Client: Which surface of the target does this nanobody cover? The target is an Apple domain-containing protein from Euteleosteomorpha.

Target sequence: MDLYKTTFLLGTLLSAVSAVVLDEYAKTEGAWILSLVKREYSVGTVLECAIKCNIEPAFTCRSFMYVEKDQECLTIPANGKIESVLRRTSTSLYEKKGKS

Starting nanobody: DVQLVESGGGSVQAGGSLRLSCAASGRTSSIDIMAWFRQAPGKEREFVVAISREERDTSYADSVKGRFTISVDNAKDTVYLQMNSLKPEDTAVYYCAAERKGGSRTEGIDYWGLGTQVTVSS

In silico complex, binder last:
Amino acid sequence: MDLYKTTFLLGTLLSAVSAVVLDEYAKTEGAWILSLVKREYSVGTVLECAIKCNIEPAFTCRSFMYVEKDQECLTIPANGKIESVLRRTSTSLYEKKGKS
Amino acid sequence: DVQLVESGGGSVQAGGSLRLSCAASGRTSSIDIMAWFRQAPGKEREFVVAISREERDTSYADSVKGRFTISVDNAKDTVYLQMNSLKPEDTAVYYCAAERKGGSRTEGIDYWGLGTQVTVSS
Repeated sequence: MDLYKTTFLLGTLLSAVSAVVLDEYAKTEGAWILSLVKREYSVGTVLECAIKCNIEPAFTCRSFMYVEKDQECLTIPANGKIESVLRRTSTSLYEKKGKS
Repeated sequence: DVQLVESGGGSVQAGGSLRLSCAASGRTSSIDIMAWFRQAPGKEREFVVAISREERDTSYADSVKGRFTISVDNAKDTVYLQMNSLKPEDTAVYYCAAERKGGSRTEGIDYWGLGTQVTVSS
């Protein structure tokens, strides 16, 4: 039994899943959408935040904002085509690409 | 906690001007975005303008660009909305809003004022 091969294979699978999930989103660094509706989650990674948006039960999630230092994930039903975007240092905006 | 108090609303004729103020009080050091929204009778509340206090970035709704100007006096924790070339469709209750840094207190906008009425007659 080779624990190093198993660990390496799991790490490769997780990286590929992250790439597939995050490819649905366009990233803009230092951006924020001021939304009337949002949900907040504490998550350790951008991938976890993207999953929260993909499965959001409260609304059709179109974007999320992630503050890595605070592990703060905000899912919103808007994107920059619907709502105004502001600059906000240390926040990354991820918008679902059209026609996924 | 933060409190937002709007003032400066009133009635004007089309083409006129008004200046709204929103004074923030309480734990205002946590506030990094201040904004104006408006709601006409029977309509959904809509975005008008926002300013990032730290980034000094502004964003305007297309319907008010060139006519409305937001400014901030950070020493007084007050934002102003200069509204020029007013149209009857600008008639609404105008609400001050604020977002704080970091986590949110609510599932929506963190803080709201009670609103001030603006009426533009033709």

Consultant: It covers strands and loops that include the target's hydrophobic Trp32, Leu34, Leu36 and Leu86, and its basic Lys38, Arg39, Arg87 and Arg88. Numbering is sequential along each chain, with no antibody scheme. All structures and binding outcomes here are computed, not measured.

Client: What happens with I33T in CDR1 plus I109V in CDR3?

Consultant: That mutant is predicted to bind more weakly. Ile33 rests against the target's Trp32, Leu34, Leu86 and Arg88, and Ile109 against Leu34, Ser35 and Leu36. Smaller side chains may cover this greasy patch less well, but the mutant has no reliable placement, and neither mutation can be singled out.

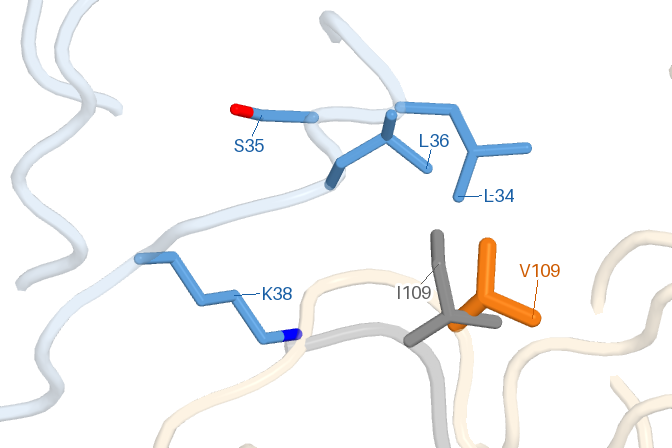
I109V beside target Leu34, Ser35, Leu36 and Lys38, with the old side chain gray, the new one orange and target residues blue. The close-ups each come from a single predicted structure, whose polar contacts are dashed; the discussion ignores those that don't recur across predictions.

Client: And S104R in CDR3?

Consultant: Tighter binding is predicted, so it becomes the parent. The position's backbone hydrogen bond moves from the target's Glu40 to Glu72, and the binder's Glu99 gains one to Trp32. Arginine may suit the acidic neighborhood, though it forms no salt bridge.

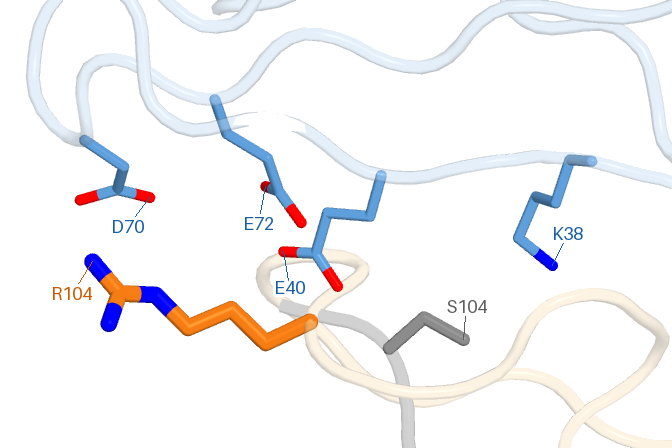
S104R with target Lys38, Glu40, Asp70 and Glu72.

Client: How about R100Y with R104G, both in CDR3?

Consultant: The pair is predicted to bind more weakly than the parent. Tyr100 keeps the backbone hydrogen bond to the target's Arg88, while Gly104 loses the one to Glu72 and only grazes Glu40 and Leu74. Added flexibility or lost positive charge could be responsible.

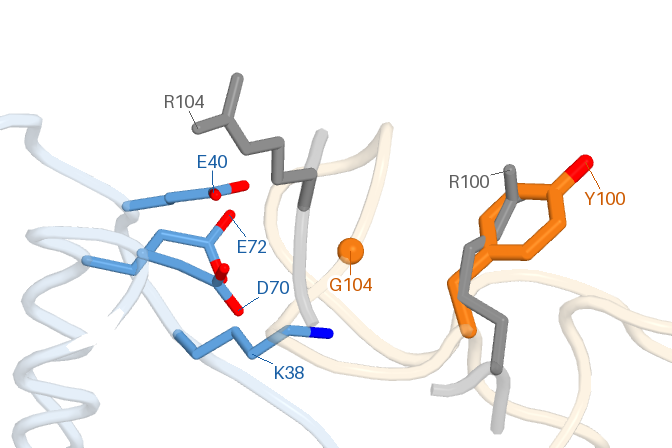
R104G, from the mutant also carrying R100Y, with target Lys38, Glu40, Asp70 and Glu72.

Client: What does E55N do in CDR2?

Consultant: It should bind much more weakly, by the prediction. Glu55 forms a salt bridge with the target's Arg87 and a hydrogen bond with Thr89. Asparagine is shorter and uncharged, and the model settles on no dependable arrangement.

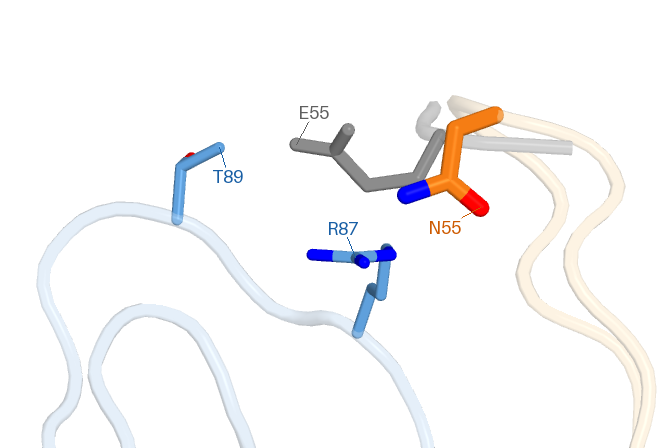
E55N with target Arg87 and Thr89.

Client: And E55D?

Consultant: Far weaker binding is predicted here too, again without a trustworthy pose. Aspartate keeps the charge but is a methylene shorter, which suggests that reaching Arg87 and Thr89 takes glutamate's length.

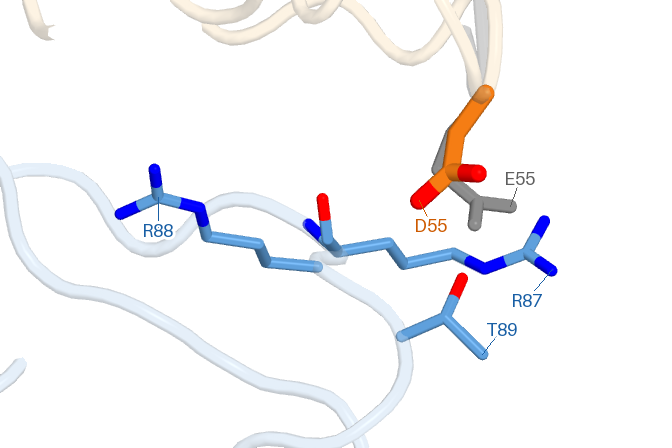
E55D laid onto the parent's pose, with target Arg87, Arg88 and Thr89.

Client: What about S59I in CDR2?

Consultant: This mutant is predicted to bind much more weakly. Ser59 lies against the target's Leu86, a plausible partner for isoleucine, yet no convincing complex emerges. The contacts don't explain it.

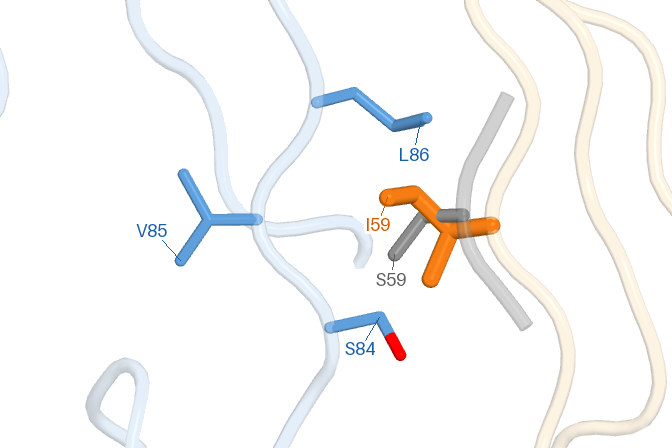
S59I with target Ser84, Val85 and Leu86.

Client: Suppose S59R comes with K101R in CDR3?

Consultant: Together they are predicted to bind more tightly, and both carry forward. Arg59 extends along the target's Ser84, Val85 and Leu86, hydrogen bonding to Val85's backbone. Where Lys101 only brushed the target's Arg88, Arg101 lies against it despite their like charges, and hydrogen bonds to Thr89. The binder's Ser52 also gains a bond to Arg87's backbone. Either mutation could account for the gain.

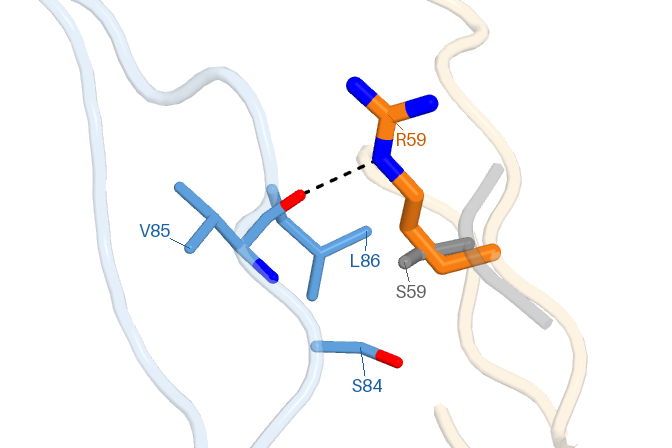
S59R with target Ser84, Val85 and Leu86.

Client: How does A35M in CDR1 fare?

Consultant: Predicted binding is far weaker. Ala35 makes only glancing contact with the target's Leu34. Methionine may not fit the space, though the mutant's placement is too uncertain to confirm that.

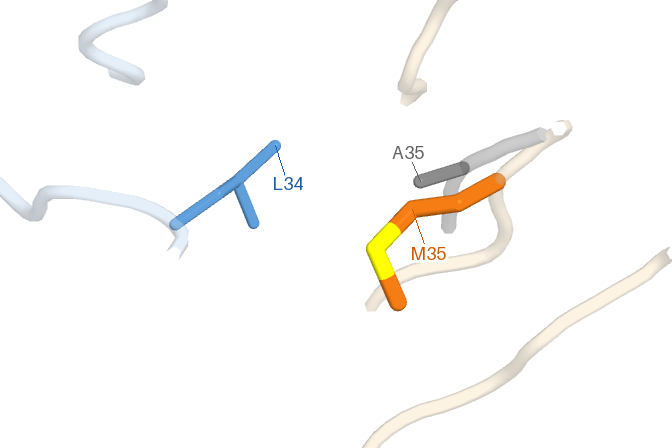
A35M with target Leu34.

Client: And S52D in CDR2?

Consultant: It is predicted to bind much more weakly, with no credible pose. Ser52 hydrogen bonds to the backbone of the target's Arg87. If that bond needs a donor, aspartate cannot supply one, however attractive the nearby arginines seem.

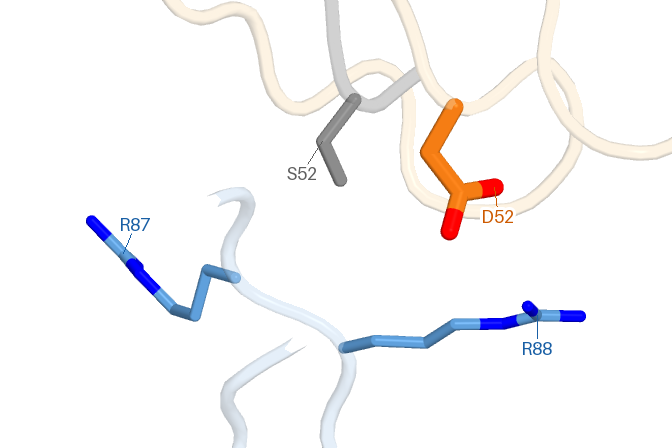
S52D with target Arg87 and Arg88.

Client: What comes of D32Q in CDR1?

Consultant: Much weaker binding is expected. Asp32's salt bridge with the target's Arg88 becomes a neutral hydrogen bond. The binder also loses Arg100's bond to Arg88, Arg101's to the Thr89 backbone and Arg59's contact with Ser84, while Arg101 nears the like-charged Lys69. The acid probably steadies this crowded, positive region.

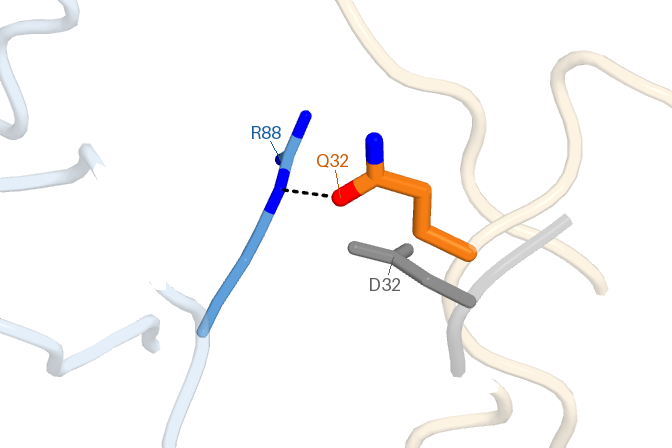
D32Q with target Arg88.

Client: What about G108A in CDR3?

Consultant: The model has it binding far more weakly. Gly108's backbone hydrogen bonds to the target's Lys38, and the alanine mutant finds no reliable fit. Even a methyl group may crowd that approach or disfavor the loop's shape.

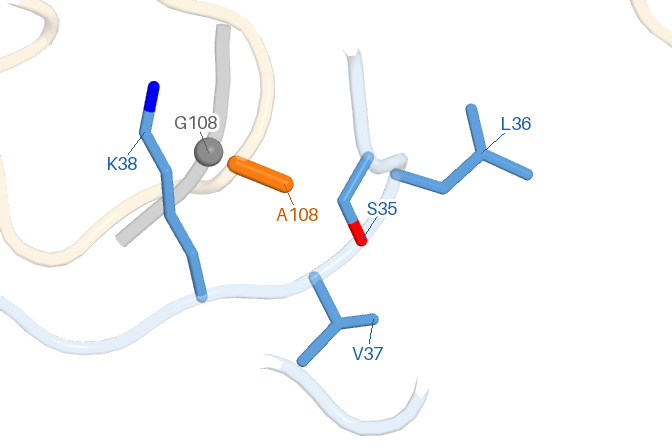
G108A with target Ser35, Leu36, Val37 and Lys38.

Client: And R59V?

Consultant: Predicted binding is essentially unchanged, and the parent keeps arginine. Val59 touches the target's Ser84 and Leu86 but loses the bond to Val85, so that bond seems dispensable. Isoleucine's result came in an earlier parent, which prevents a simple rule about branched side chains.

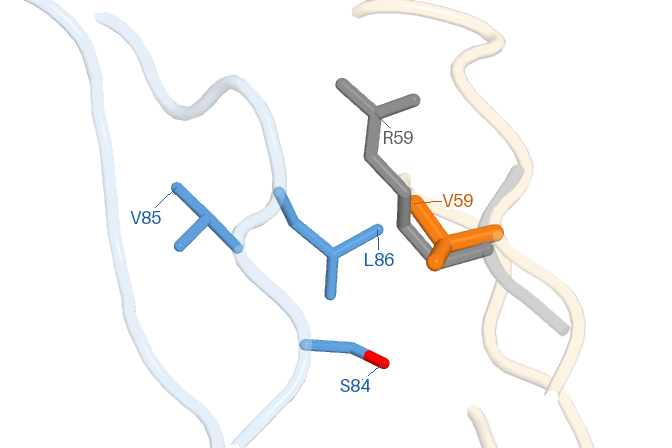
R59V with target Ser84, Val85 and Leu86.

Client: What does S52N do?

Consultant: It is predicted to bind more tightly and becomes the parent. Asn52 keeps the hydrogen bond to the target's Arg87 backbone, consistent with needing a neutral donor. The contacts don't explain the gain, since the binder loses Arg59's contact with Ser84, Arg101's packing against Arg88 and Asp110's salt bridge with Lys38.

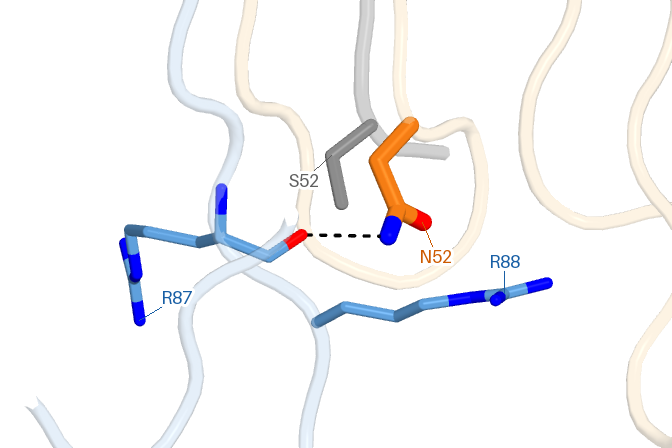
S52N with target Arg87 and Arg88.

Client: How about D57S in CDR2 with R105Y in CDR3?

Consultant: Weaker binding is the prediction. Ser57 still touches the target's Arg87 but lacks Asp57's hydrogen bond to its backbone. Tyr105 merely skims Glu40, whereas Arg105 bonds to both Glu40 and Ser42. Either loss could matter.

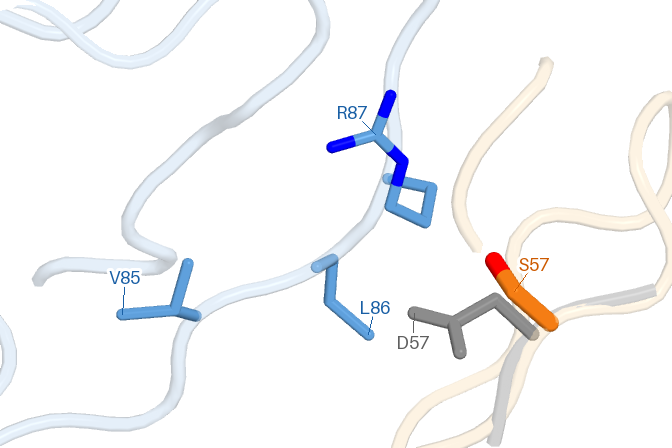
D57S with target Val85, Leu86 and Arg87.

Client: And D57W?

Consultant: This one is predicted to bind far more weakly. Tryptophan also touches Arg87 without the backbone bond. The binder's Ile33 leaves Trp32, and its Glu107 loses its packing and salt bridge with Arg39, so the bulky ring may shift the whole nanobody.

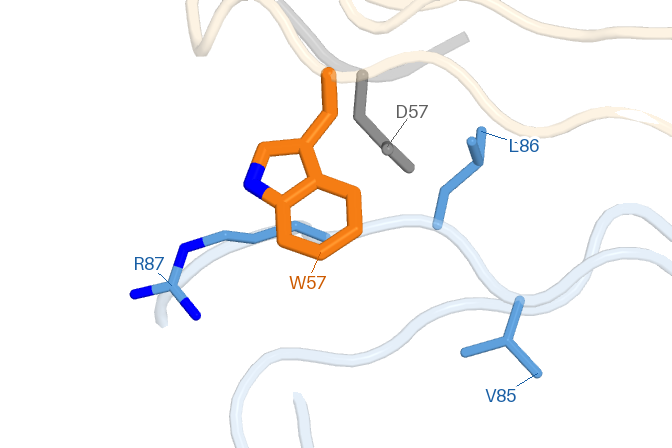
D57W with target Val85, Leu86 and Arg87.

Client: What about E55S with G108W?

Consultant: The modelled result is much weaker binding, with no dependable pose. Serine lacks the charge and reach that link Glu55 to the target's Arg87 and Thr89, and tryptophan adds bulk where Gly108 meets Lys38. Both fit the earlier results at these positions, but their effects can't be separated.

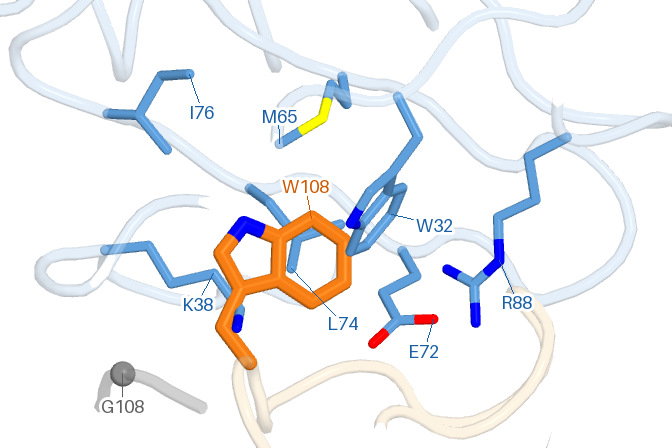
G108W laid onto the parent's pose, with target Trp32, Lys38, Met65, Glu72, Leu74, Ile76 and Arg88.

Client: Which design is best overall?

Consultant: The one carrying S52N, S59R, K101R and S104R. It is predicted to bind much more tightly than the start, with moderate confidence in its interface.

Final sequence: DVQLVESGGGSVQAGGSLRLSCAASGRTSSIDIMAWFRQAPGKEREFVVAINREERDTRYADSVKGRFTISVDNAKDTVYLQMNSLKPEDTAVYYCAAERRGGRRTEGIDYWGLGTQVTVSS

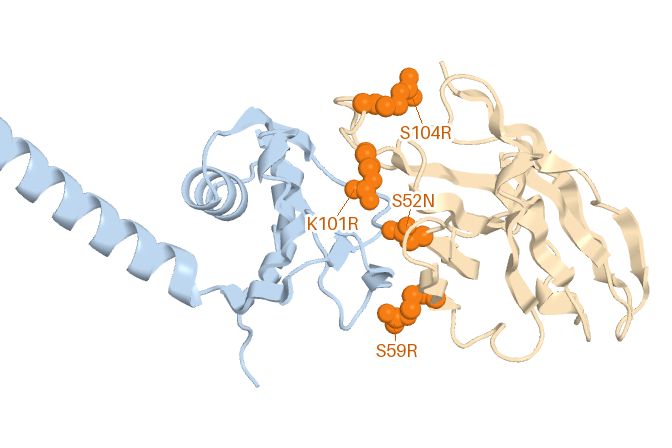
The final complex, with the target pale blue, the binder pale orange and side chains that differ from the start as orange spheres.

Client: So what does this target want from a binder?

Consultant: The predictions favor hydrophobic cover for its Trp32, Leu34 and Leu36, supplied by the binder's Ile33 and Ile109 and framework residues Phe37, Phe47 and Trp112. They favor acids facing its basic residues: Asp32 at Arg88, Glu55 at Arg87, Glu99 at Lys38 and Glu107 at Arg39, though the last two are untested by mutation. Its Arg87 backbone suits hydrogen bonds from Asp57 and a neutral residue at 52, preferably asparagine.

On the binder, they also favor arginine at 104, allow arginine or valine at 59, and support Arg101 and Arg105 only through paired mutations. They argue against shortening Glu55, neutralizing Asp32, placing an acid at 52, or adding bulk at Ala35, Asp57 or Gly108.